The target is an RNA helicase from a Clostridiales bacterium, or possibly one domain of it.

Target sequence: MKTIKLKLDYSDSPICGEYYSIEKHCVVTKVSVVDNDKKLQNICKKMQDMYSSYYEFDSHGEACWFNKEQQKEDKPKMLELLTELKARLDEINDGTFEIEDLITPEYDKI

Starting minibinder sequence: NKKEEKKEKFIKYLIVKLPKILKILEDNIDELSKEELSGLIEFAIELIEILEKYASKKYQKHIKKMAKRLKKLSEIVENQ

Computed backbone of the complex, before any changes:
């Protein structure tokens, strides 16, 4: 039983991969239904871009500055995307994986 | 040009991620083995060297702060 972790970080997909695929030039989970699903890829891209946009460079006297206000304003939108992501993962789950959602606990603190 | 854009993306990625890695090391220094810590520190040194060589001058003060944190971690691990 594979555990797929959901986590947000700069320039990373919210679906955490542990393996680099030379063919795909990206990190993958090696759960075929997850790695190949275009609806997941689209939702993940939106979440990745939104979260990464909170990082500002050479701003506020900092090399890297995180815009907490924008993250707070975006909270409902990010949680909506997370709900869509989980719903799609449930739809395609063939019983080979389970989900560990690390995003919801972080967003509950916002 | 796409090659310069990819380089800048990678530099920004490291600028964001490396402080987080250092914090994880600092927070877990008593829970990881000396071998695990040394391996992670050596990897971080290589990334710092890449940043020192290729990152624009506007990031160099930040990179120097990370290098100082990493040196302190290395000294702690060697004294374990």
């Amino acid at each position: 039983m594979k555990t797929i972790k959901l986590k947000l970080d700069y320039s990373d997909s919210p679906i955490c991969g542990e393996y680099y695929s030379i063919e795909k030039h990206c990190v993958v989970t090696k759960v075929s239904v997850v790695d190949n699903d275009k609806k997941l890829q689209n939702i993940c891209k939106k979440m990745q871009d939104m979260y990464s946009s909170y990082y500002e460079f050479d701003s506020h006297g900092e090399a890297c500055w995180f815009n907490k206000e924008q993250q707070k304003e975006d909270k409902p939108k990010m949680l909506e995307l997370l709900t869509e992501l989980k719903a799609r993962l449930d739809e395609i789950n063939d019983g080979t994986f389970e989900i560990e959602d690390l995003i919801t606990p972080e967003y509950d603190k916002i | 040009n796409k090659k310069e854009e990819k380089k800048e993306k990678f530099i920004k990625y490291l600028i964001v991620k490396l402080p987080k890695i250092l914090k994880i090391l600092e927070d877990n220094i008593d829970e990881l083995s000396k071998e695990e810590l040394s391996g992670l520190i050596e990897f971080a040194i290589e990334l710092i060297e890449i940043l020192e060589k290729y990152a624009s001058k506007k990031y160099q003060k930040h990179i120097k702060k990370m290098a100082k944190r990493l040196k302190k971690l290395s000294e702690i691990v060697e004294n374990q």

All structures and outcomes here are computed, with each effect judged by comparing predictions rather than by measurement.

The first trial mutates the starting binder's lysine 12 to glutamine and lysine 17 to phenylalanine, and is predicted to destabilize the complex greatly. Both sit on helix 1, where Lys12 lies against the target's Tyr10 and Phe57, and Lys17 forms salt bridges with its Asp9 and Asp12. The variant has no reliable placement on the target. Phenylalanine cannot pair with those acids and glutamine offers the rings a shorter chain, so either could be responsible. The starting design remains the reference.

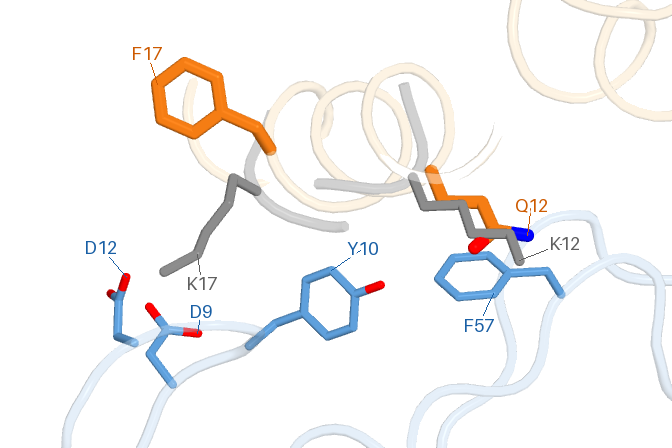
Lysine 12 to glutamine and lysine 17 to phenylalanine near target Asp9, Tyr10, Asp12 and Phe57, with old side chains gray, new ones orange and target residues blue. Only one of the repeated predictions is pictured each time, with dashes for its possible hydrogen bonds; the text goes by what most predictions agree on, which may be fewer bonds.

Changing isoleucine 15 to methionine, lysine 17 to arginine and lysine 20 to threonine comes out behind in the prediction. In the reference, Ile15 rests on the target's Phe57 and Ala63, while Lys20 pairs with its Asp9 and hydrogen bonds to its Tyr55. The new arrangement is uncertain. Arginine keeps its charge, making the short, neutral threonine or the flexible methionine a likelier cause.

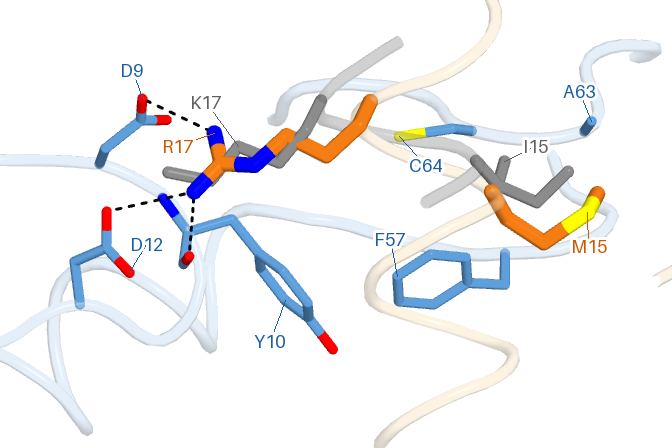
Lysine 17 to arginine and isoleucine 15 to methionine near target Asp9, Asp12, Phe57 and Ala63.

With tyrosine 13 to glycine, lysine 17 to leucine and histidine 62 to methionine, the binder falls far behind in the prediction. Tyr13 had covered the target's Tyr10 and Ser11, and His62, on helix 3, had met its Ala63. No dependable complex emerges. Glycine removes a ring and tends to loosen helices, while leucine gives up the salt bridges, but their effects cannot be separated.

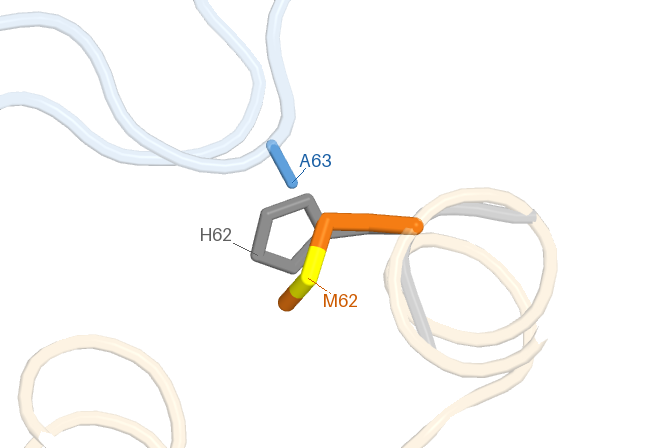
Histidine 62 to methionine, overlaid on the reference pose beside target Ala63.

The next trial combines valine 16 to leucine, lysine 17 to asparagine and lysine 20 to methionine, and a large destabilization is predicted. The binder's Val16 nestles among the target's Tyr10, Tyr55, Phe57 and Cys64, where leucine may be too long. Both lysines that face the target's Asp9 also disappear, and the binder finds no clear position.

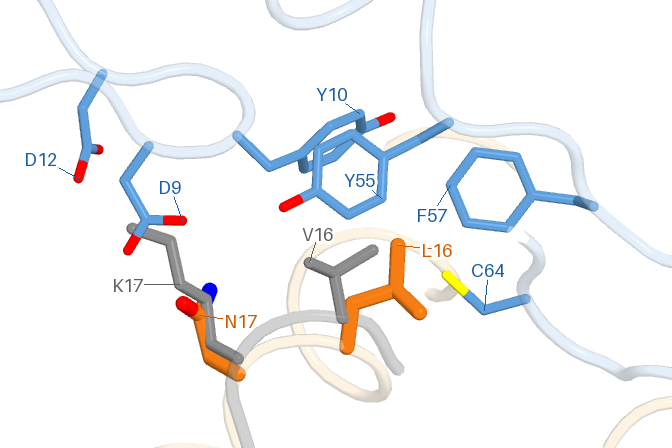
Valine 16 to leucine and lysine 17 to asparagine, overlaid on the reference pose near target Asp9, Tyr10, Tyr55 and Phe57.

Valine 16 to isoleucine, lysine 20 to phenylalanine and tyrosine 59 to isoleucine together come out far behind in the prediction. Tyr59, on helix 3, only grazes the target's Phe57 and Ala63 in the reference. The variant cannot be placed with confidence. As in the previous trial, position 16 grows while position 20 loses its charge, so crowding and a lost salt bridge are both plausible.

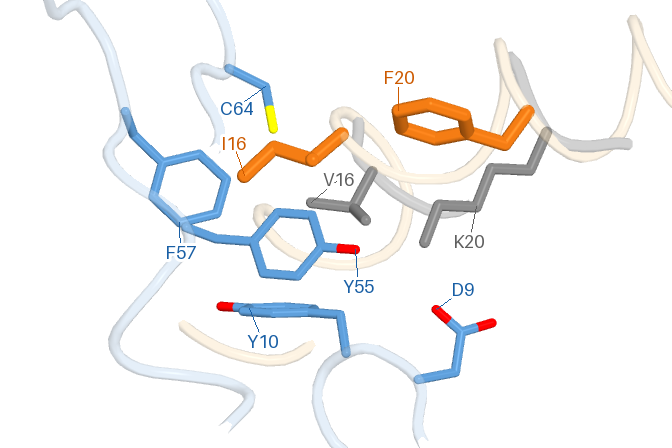
Valine 16 to isoleucine and lysine 20 to phenylalanine, overlaid on the reference pose near target Asp9, Tyr10, Tyr55 and Phe57.

Mutating lysine 17 to arginine, lysine 23 to glutamate and methionine 66 to histidine leaves the predicted stability about the same. Arg17 keeps both salt bridges and adds a hydrogen bond to the backbone of the target's Tyr10, while the binder's Tyr13 slips off that residue. Positions 23 and 66 make no lasting contact before or after. Arginine thus looks acceptable at 17, which points to position 15 or 20 for the second trial's loss.

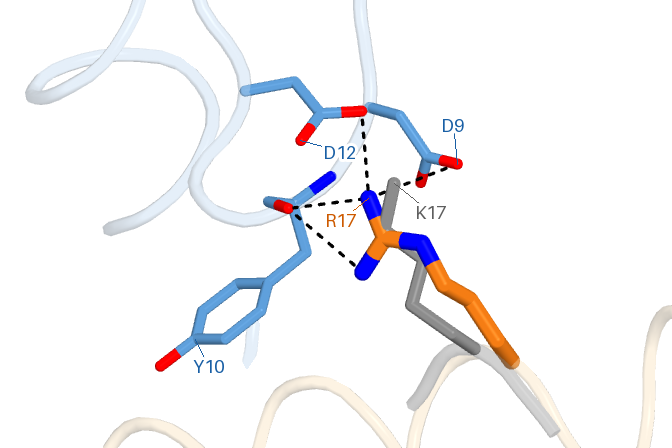
Lysine 17 to arginine beside target Asp9, Tyr10 and Asp12.

Proline 19 to lysine, paired with isoleucine 45 to arginine, is predicted to stabilize the complex greatly. Pro19 had no steady hold on the target. Lys19 forms a salt bridge with the target's Glu62, lies against its Cys64 and hydrogen bonds to that residue's backbone. Removing proline may also make helix 1 more regular. Arg45, on helix 2, stays clear of the target like the isoleucine before it, so position 19 is the likelier source, though it is not tested alone.

Neighboring contacts shift too. The binder's Ile15 moves from the target's Phe57 to Cys64, Val16 leaves Cys64, and Tyr13 loosens from Ser11. On helix 3, Tyr59 and His62 engage the target's Asp58. This design becomes the reference, carrying both mutations forward.

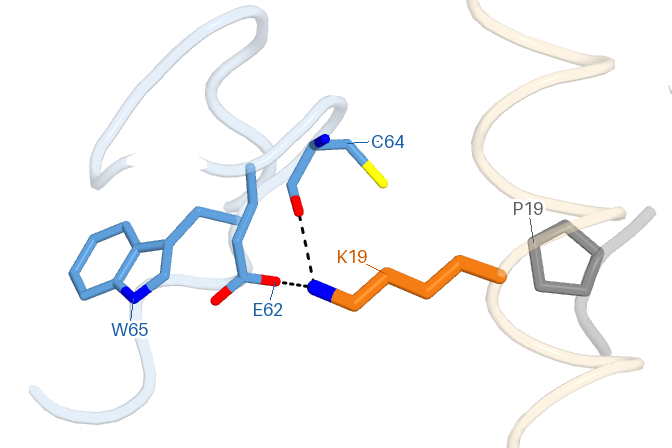
Proline 19 to lysine beside target Glu62, Cys64 and Trp65.

The prediction hardly changes with lysine 17 to arginine, lysine 19 to valine and isoleucine 41 to valine. Val19 still meets the target's Cys64 but gives up the salt bridge and hydrogen bond. Position 17, now only brushing the target's Asp9, loses even that, and position 41 remains outside the interface. The polar bonds of Lys19 therefore seem dispensable, and covering Cys64 or simply lacking proline may matter more. The reference stands.

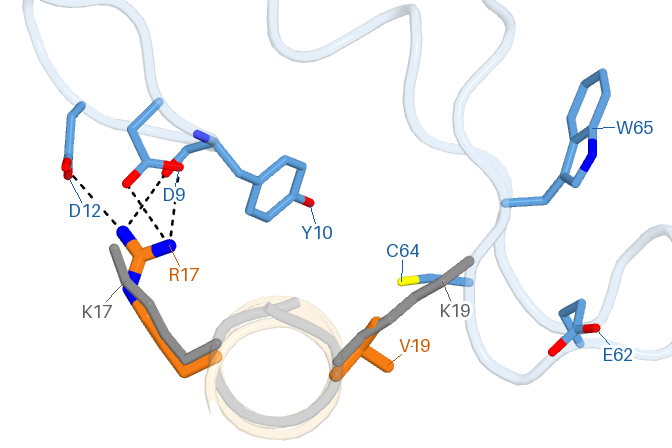
Lysine 19 to valine and lysine 17 to arginine near target Asp9, Asp12, Glu62 and Cys64.

A trial of lysine 12 to leucine, tyrosine 13 to lysine and lysine 65 to threonine is predicted to destabilize the complex severely, leaving its geometry unresolved. Tyr13 had only light contact with the target's Tyr10, Ser11 and Asp12, as did Lys65 with its Gly61. Lys12 had the firmest contact, on the target's Tyr10 and Phe57, which makes its replacement a reasonable suspect.

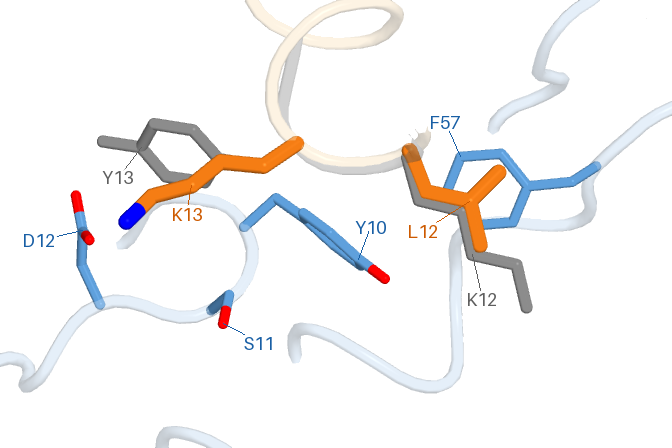
Tyrosine 13 to lysine and lysine 12 to leucine, overlaid on the reference pose near target Tyr10, Ser11, Asp12 and Phe57.

Tyrosine 59 to phenylalanine with methionine 66 to lysine comes out behind in the prediction. Phe59 keeps the contacts with the target's Phe57 and Asp58, and Lys66 skims its Ala63 as methionine did. Elsewhere, the binder's Lys19 loses its salt bridge to the target's Glu62. Since Val19 managed without that bridge, the contacts do not readily explain the decline.

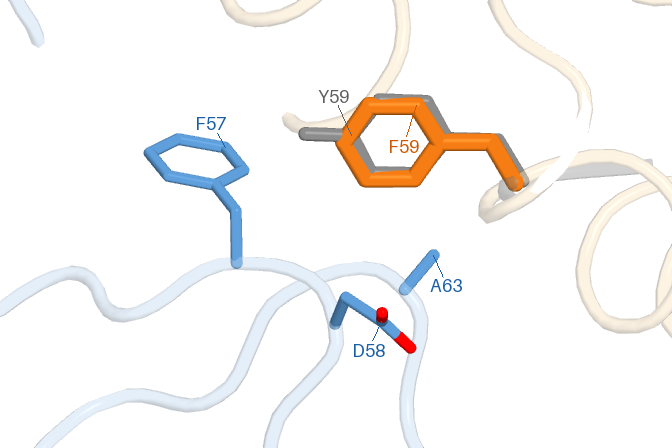
Tyrosine 59 to phenylalanine beside target Phe57, Asp58 and Ala63.

Changing tyrosine 13 to histidine and tyrosine 59 to lysine brings a large predicted destabilization, with no trustworthy placement. Tyr13 sits loosely by the target's Tyr10, whereas Tyr59 presses on its Phe57 and Asp58. Lysine could in principle pair with that aspartate, but it lacks a broad face for Phe57, which may be the greater cost.

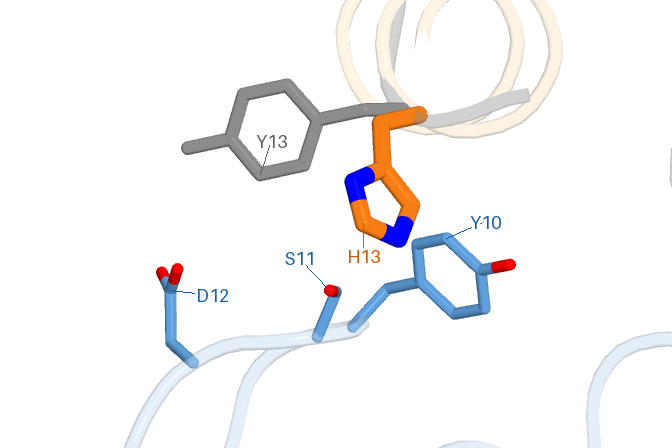
Tyrosine 13 to histidine, overlaid on the reference pose near target Tyr10, Ser11 and Asp12.

Tyrosine 13 to methionine and lysine 19 to tyrosine finish level with the reference in the prediction and are not kept. Met13 settles against the target's Tyr10. Tyr19 trades lysine's polar bonds for packing on the target's Tyr55, Cys64, Trp65 and Phe66, and the binder's Ile15 regains the target's Phe57. Position 19 evidently accepts quite different side chains, with contact to Cys64 as their common feature.

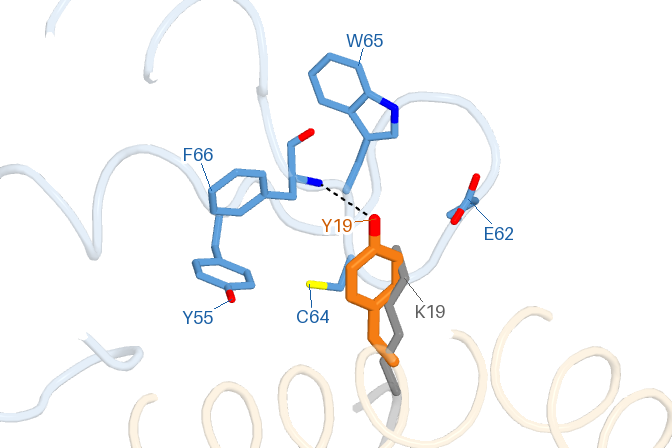
Lysine 19 to tyrosine among target Tyr55, Glu62, Cys64, Trp65 and Phe66.

The combination of lysine 12 to serine, tyrosine 13 to histidine and lysine 17 to tyrosine lands far behind in the prediction, without a well-defined complex. Serine is probably too short to span the target's Tyr10 and Phe57, and two positive charges vanish near its acidic loop. His13 also featured in an earlier large loss, though it is never isolated.

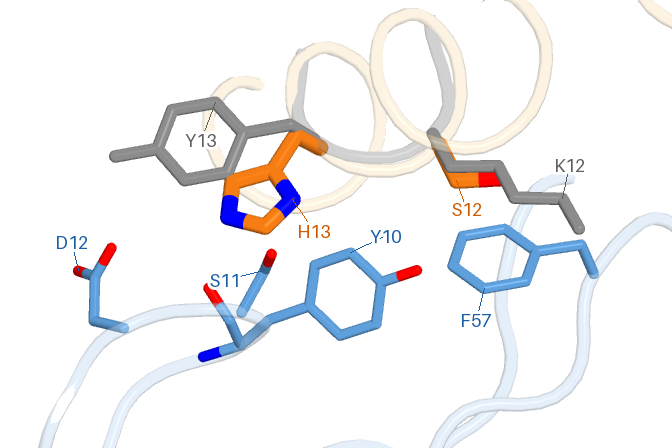
Lysine 12 to serine and tyrosine 13 to histidine, overlaid on the reference pose near target Tyr10, Ser11, Asp12 and Phe57.

Lysine 12 to isoleucine, lysine 17 to arginine and lysine 19 to valine are predicted to destabilize the complex strongly. Ile12 still touches the target's Tyr10 and Phe57, and Arg17 pairs with its Asp9 and Asp12. However, Val19 now only brushes the target's Cys64, and the binder's Ile15 leaves it. Arg17 and Val19 were tolerated together earlier, alongside Val41, so Ile12 is the likeliest cause. A branched, uncharged side chain may seat the helix differently from lysine.

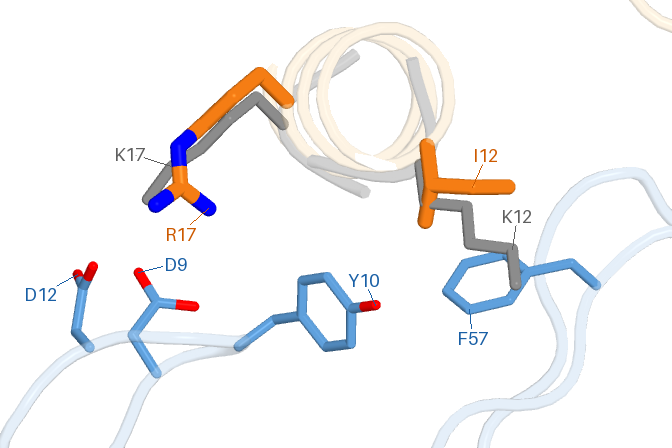
Lysine 12 to isoleucine and lysine 17 to arginine near target Asp9, Tyr10, Asp12 and Phe57.

With lysine 12 to arginine, histidine 62 to tyrosine and methionine 66 to tryptophan, the binder comes out ahead in the prediction. Arg12 stays on the target's Tyr10 and Phe57, where its flat, charged tip suits aromatic rings. Tyr62 retains histidine's hydrogen bond to the target's Asp58 and its contacts with Gly61, Glu62 and Ala63, and now also packs against Asp58. Trp66 rests on the target's Ala63, which methionine only skimmed.

The binder's Val16 also regains the target's Cys64, while Tyr59 leaves its Asp58. Fuller coverage of this target loop by larger rings may explain the gain, though no mutation can be credited alone. All three enter the new reference.

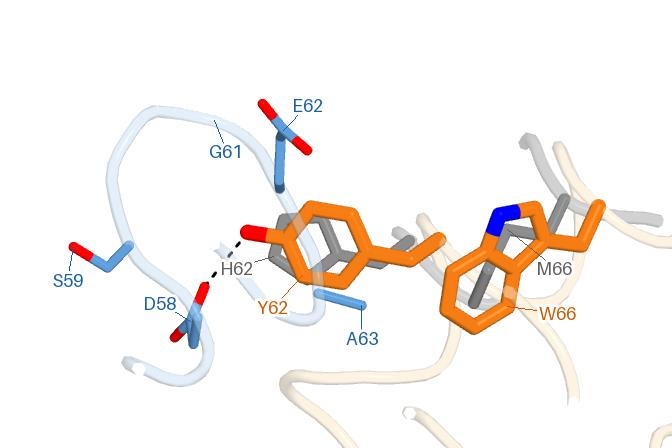
Histidine 62 to tyrosine and methionine 66 to tryptophan beside target Asp58, Gly61, Glu62 and Ala63.

Isoleucine 15 to proline, tyrosine 59 to arginine and tyrosine 62 to arginine put the design far behind in the prediction, with no settled position. Ile15 had packed against the target's Phe57, Ala63 and Cys64, and proline there probably distorts helix 1. The arginines replace rings lying on the target's Phe57 and the loop after it, and nearby acidic residues apparently do not rescue the combination.

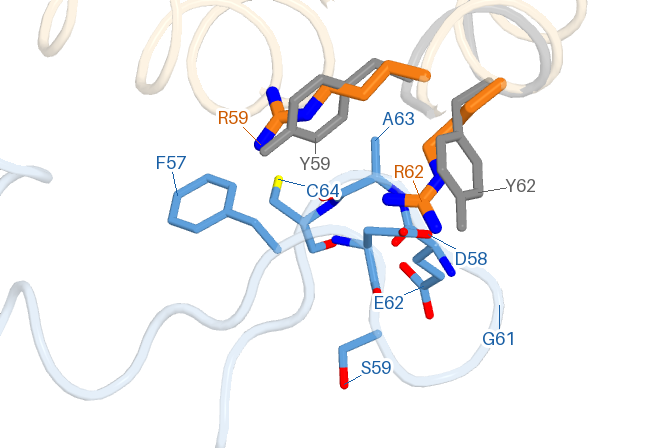
Tyrosine 62 to arginine and tyrosine 59 to arginine, overlaid on the reference pose near target Phe57, Asp58, Glu62 and Ala63.

A large destabilization is predicted for isoleucine 15 to glutamate, lysine 61 to tyrosine and tyrosine 62 to leucine, and the binder's placement is uncertain. Glutamate would bring a negative charge into a nonpolar patch on an acidic surface. Leucine cannot reproduce the hydrogen bond from Tyr62 to the target's Asp58, a residue Lys61 only grazed. Any of these could contribute.

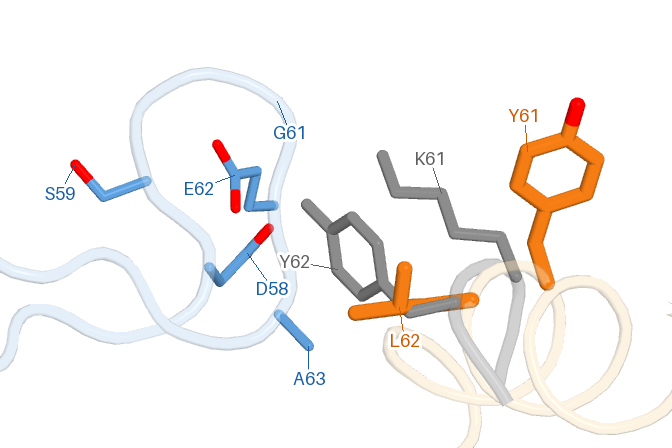
Tyrosine 62 to leucine and lysine 61 to tyrosine, overlaid on the reference pose near target Asp58, Gly61, Glu62 and Ala63.

Mutating phenylalanine 10 to glutamate, isoleucine 76 to lysine and glutamate 78 to alanine has no appreciable predicted effect. These binder positions, on helices 1 and 3, make no sustained target contact in either form, which probably explains the tolerance. The reference is unchanged.

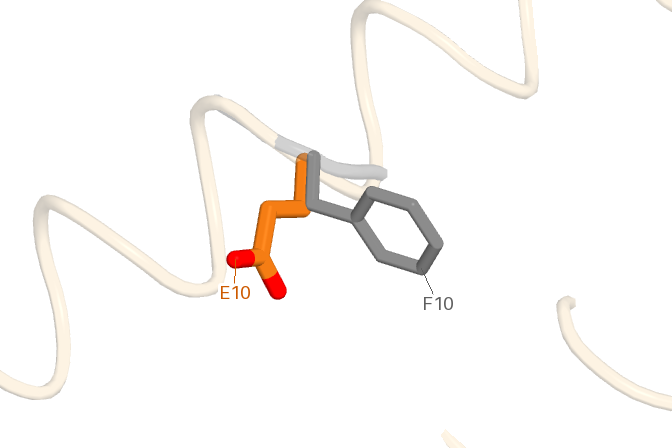
Phenylalanine 10 to glutamate, with no target residue close enough to be drawn.

Isoleucine 15 to leucine with aspartate 27 to asparagine roughly ties the reference in the prediction and is not adopted. Leu15 sits more loosely against the target's Phe57, Ala63 and Cys64, while position 27 stays out of contact. A similarly sized nonpolar side chain seems sufficient at 15.

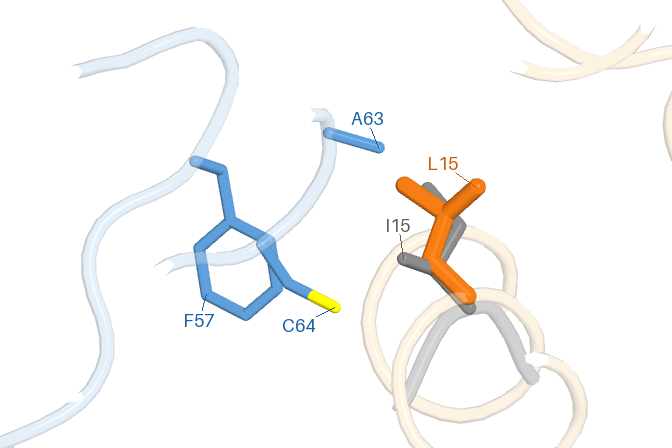
Isoleucine 15 to leucine beside target Phe57, Ala63 and Cys64.

The best design overall carries Arg12, Lys19, Arg45, Tyr62 and Trp66. It comes out far ahead of the starting binder in the prediction, with a confidently modelled interface.

Final sequence: NKKEEKKEKFIRYLIVKLKKILKILEDNIDELSKEELSGLIEFARELIEILEKYASKKYQKYIKKWAKRLKKLSEIVENQ

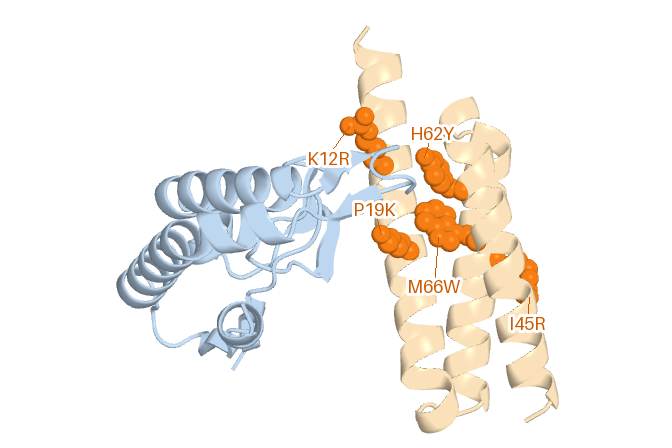
The whole final complex, with the target pale blue, the binder pale orange and side chains that differ from the start as orange spheres.

The predictions favor a binder that covers the target's Tyr10, Tyr55, Phe57, Ala63 and Cys64 and sets positive charges by the surrounding acids. On helix 1, that means lysine or arginine at 12, isoleucine or leucine at 15, and valine at 16. Lysine or arginine at 17 and lysine at 20 suit the target's Asp9. Position 19 needs only modest contact with the target's Cys64, it seems, as lysine, valine and tyrosine can each serve. On helix 3, the favored design has Lys58 against the target's Asp58, Tyr59 on its Phe57, Tyr62 along the loop from Asp58 to Ala63 with a hydrogen bond to Asp58, and Trp66 over Ala63.

The predictions disfavor designs with proline at 15 or 19, an acid at 15, a larger residue at 16, uncharged residues at 12, 17 or 20, or no ring at 59 or 62. Because every trial combines mutations, these preferences are inferences, and whether any of these designs really binds is unknown.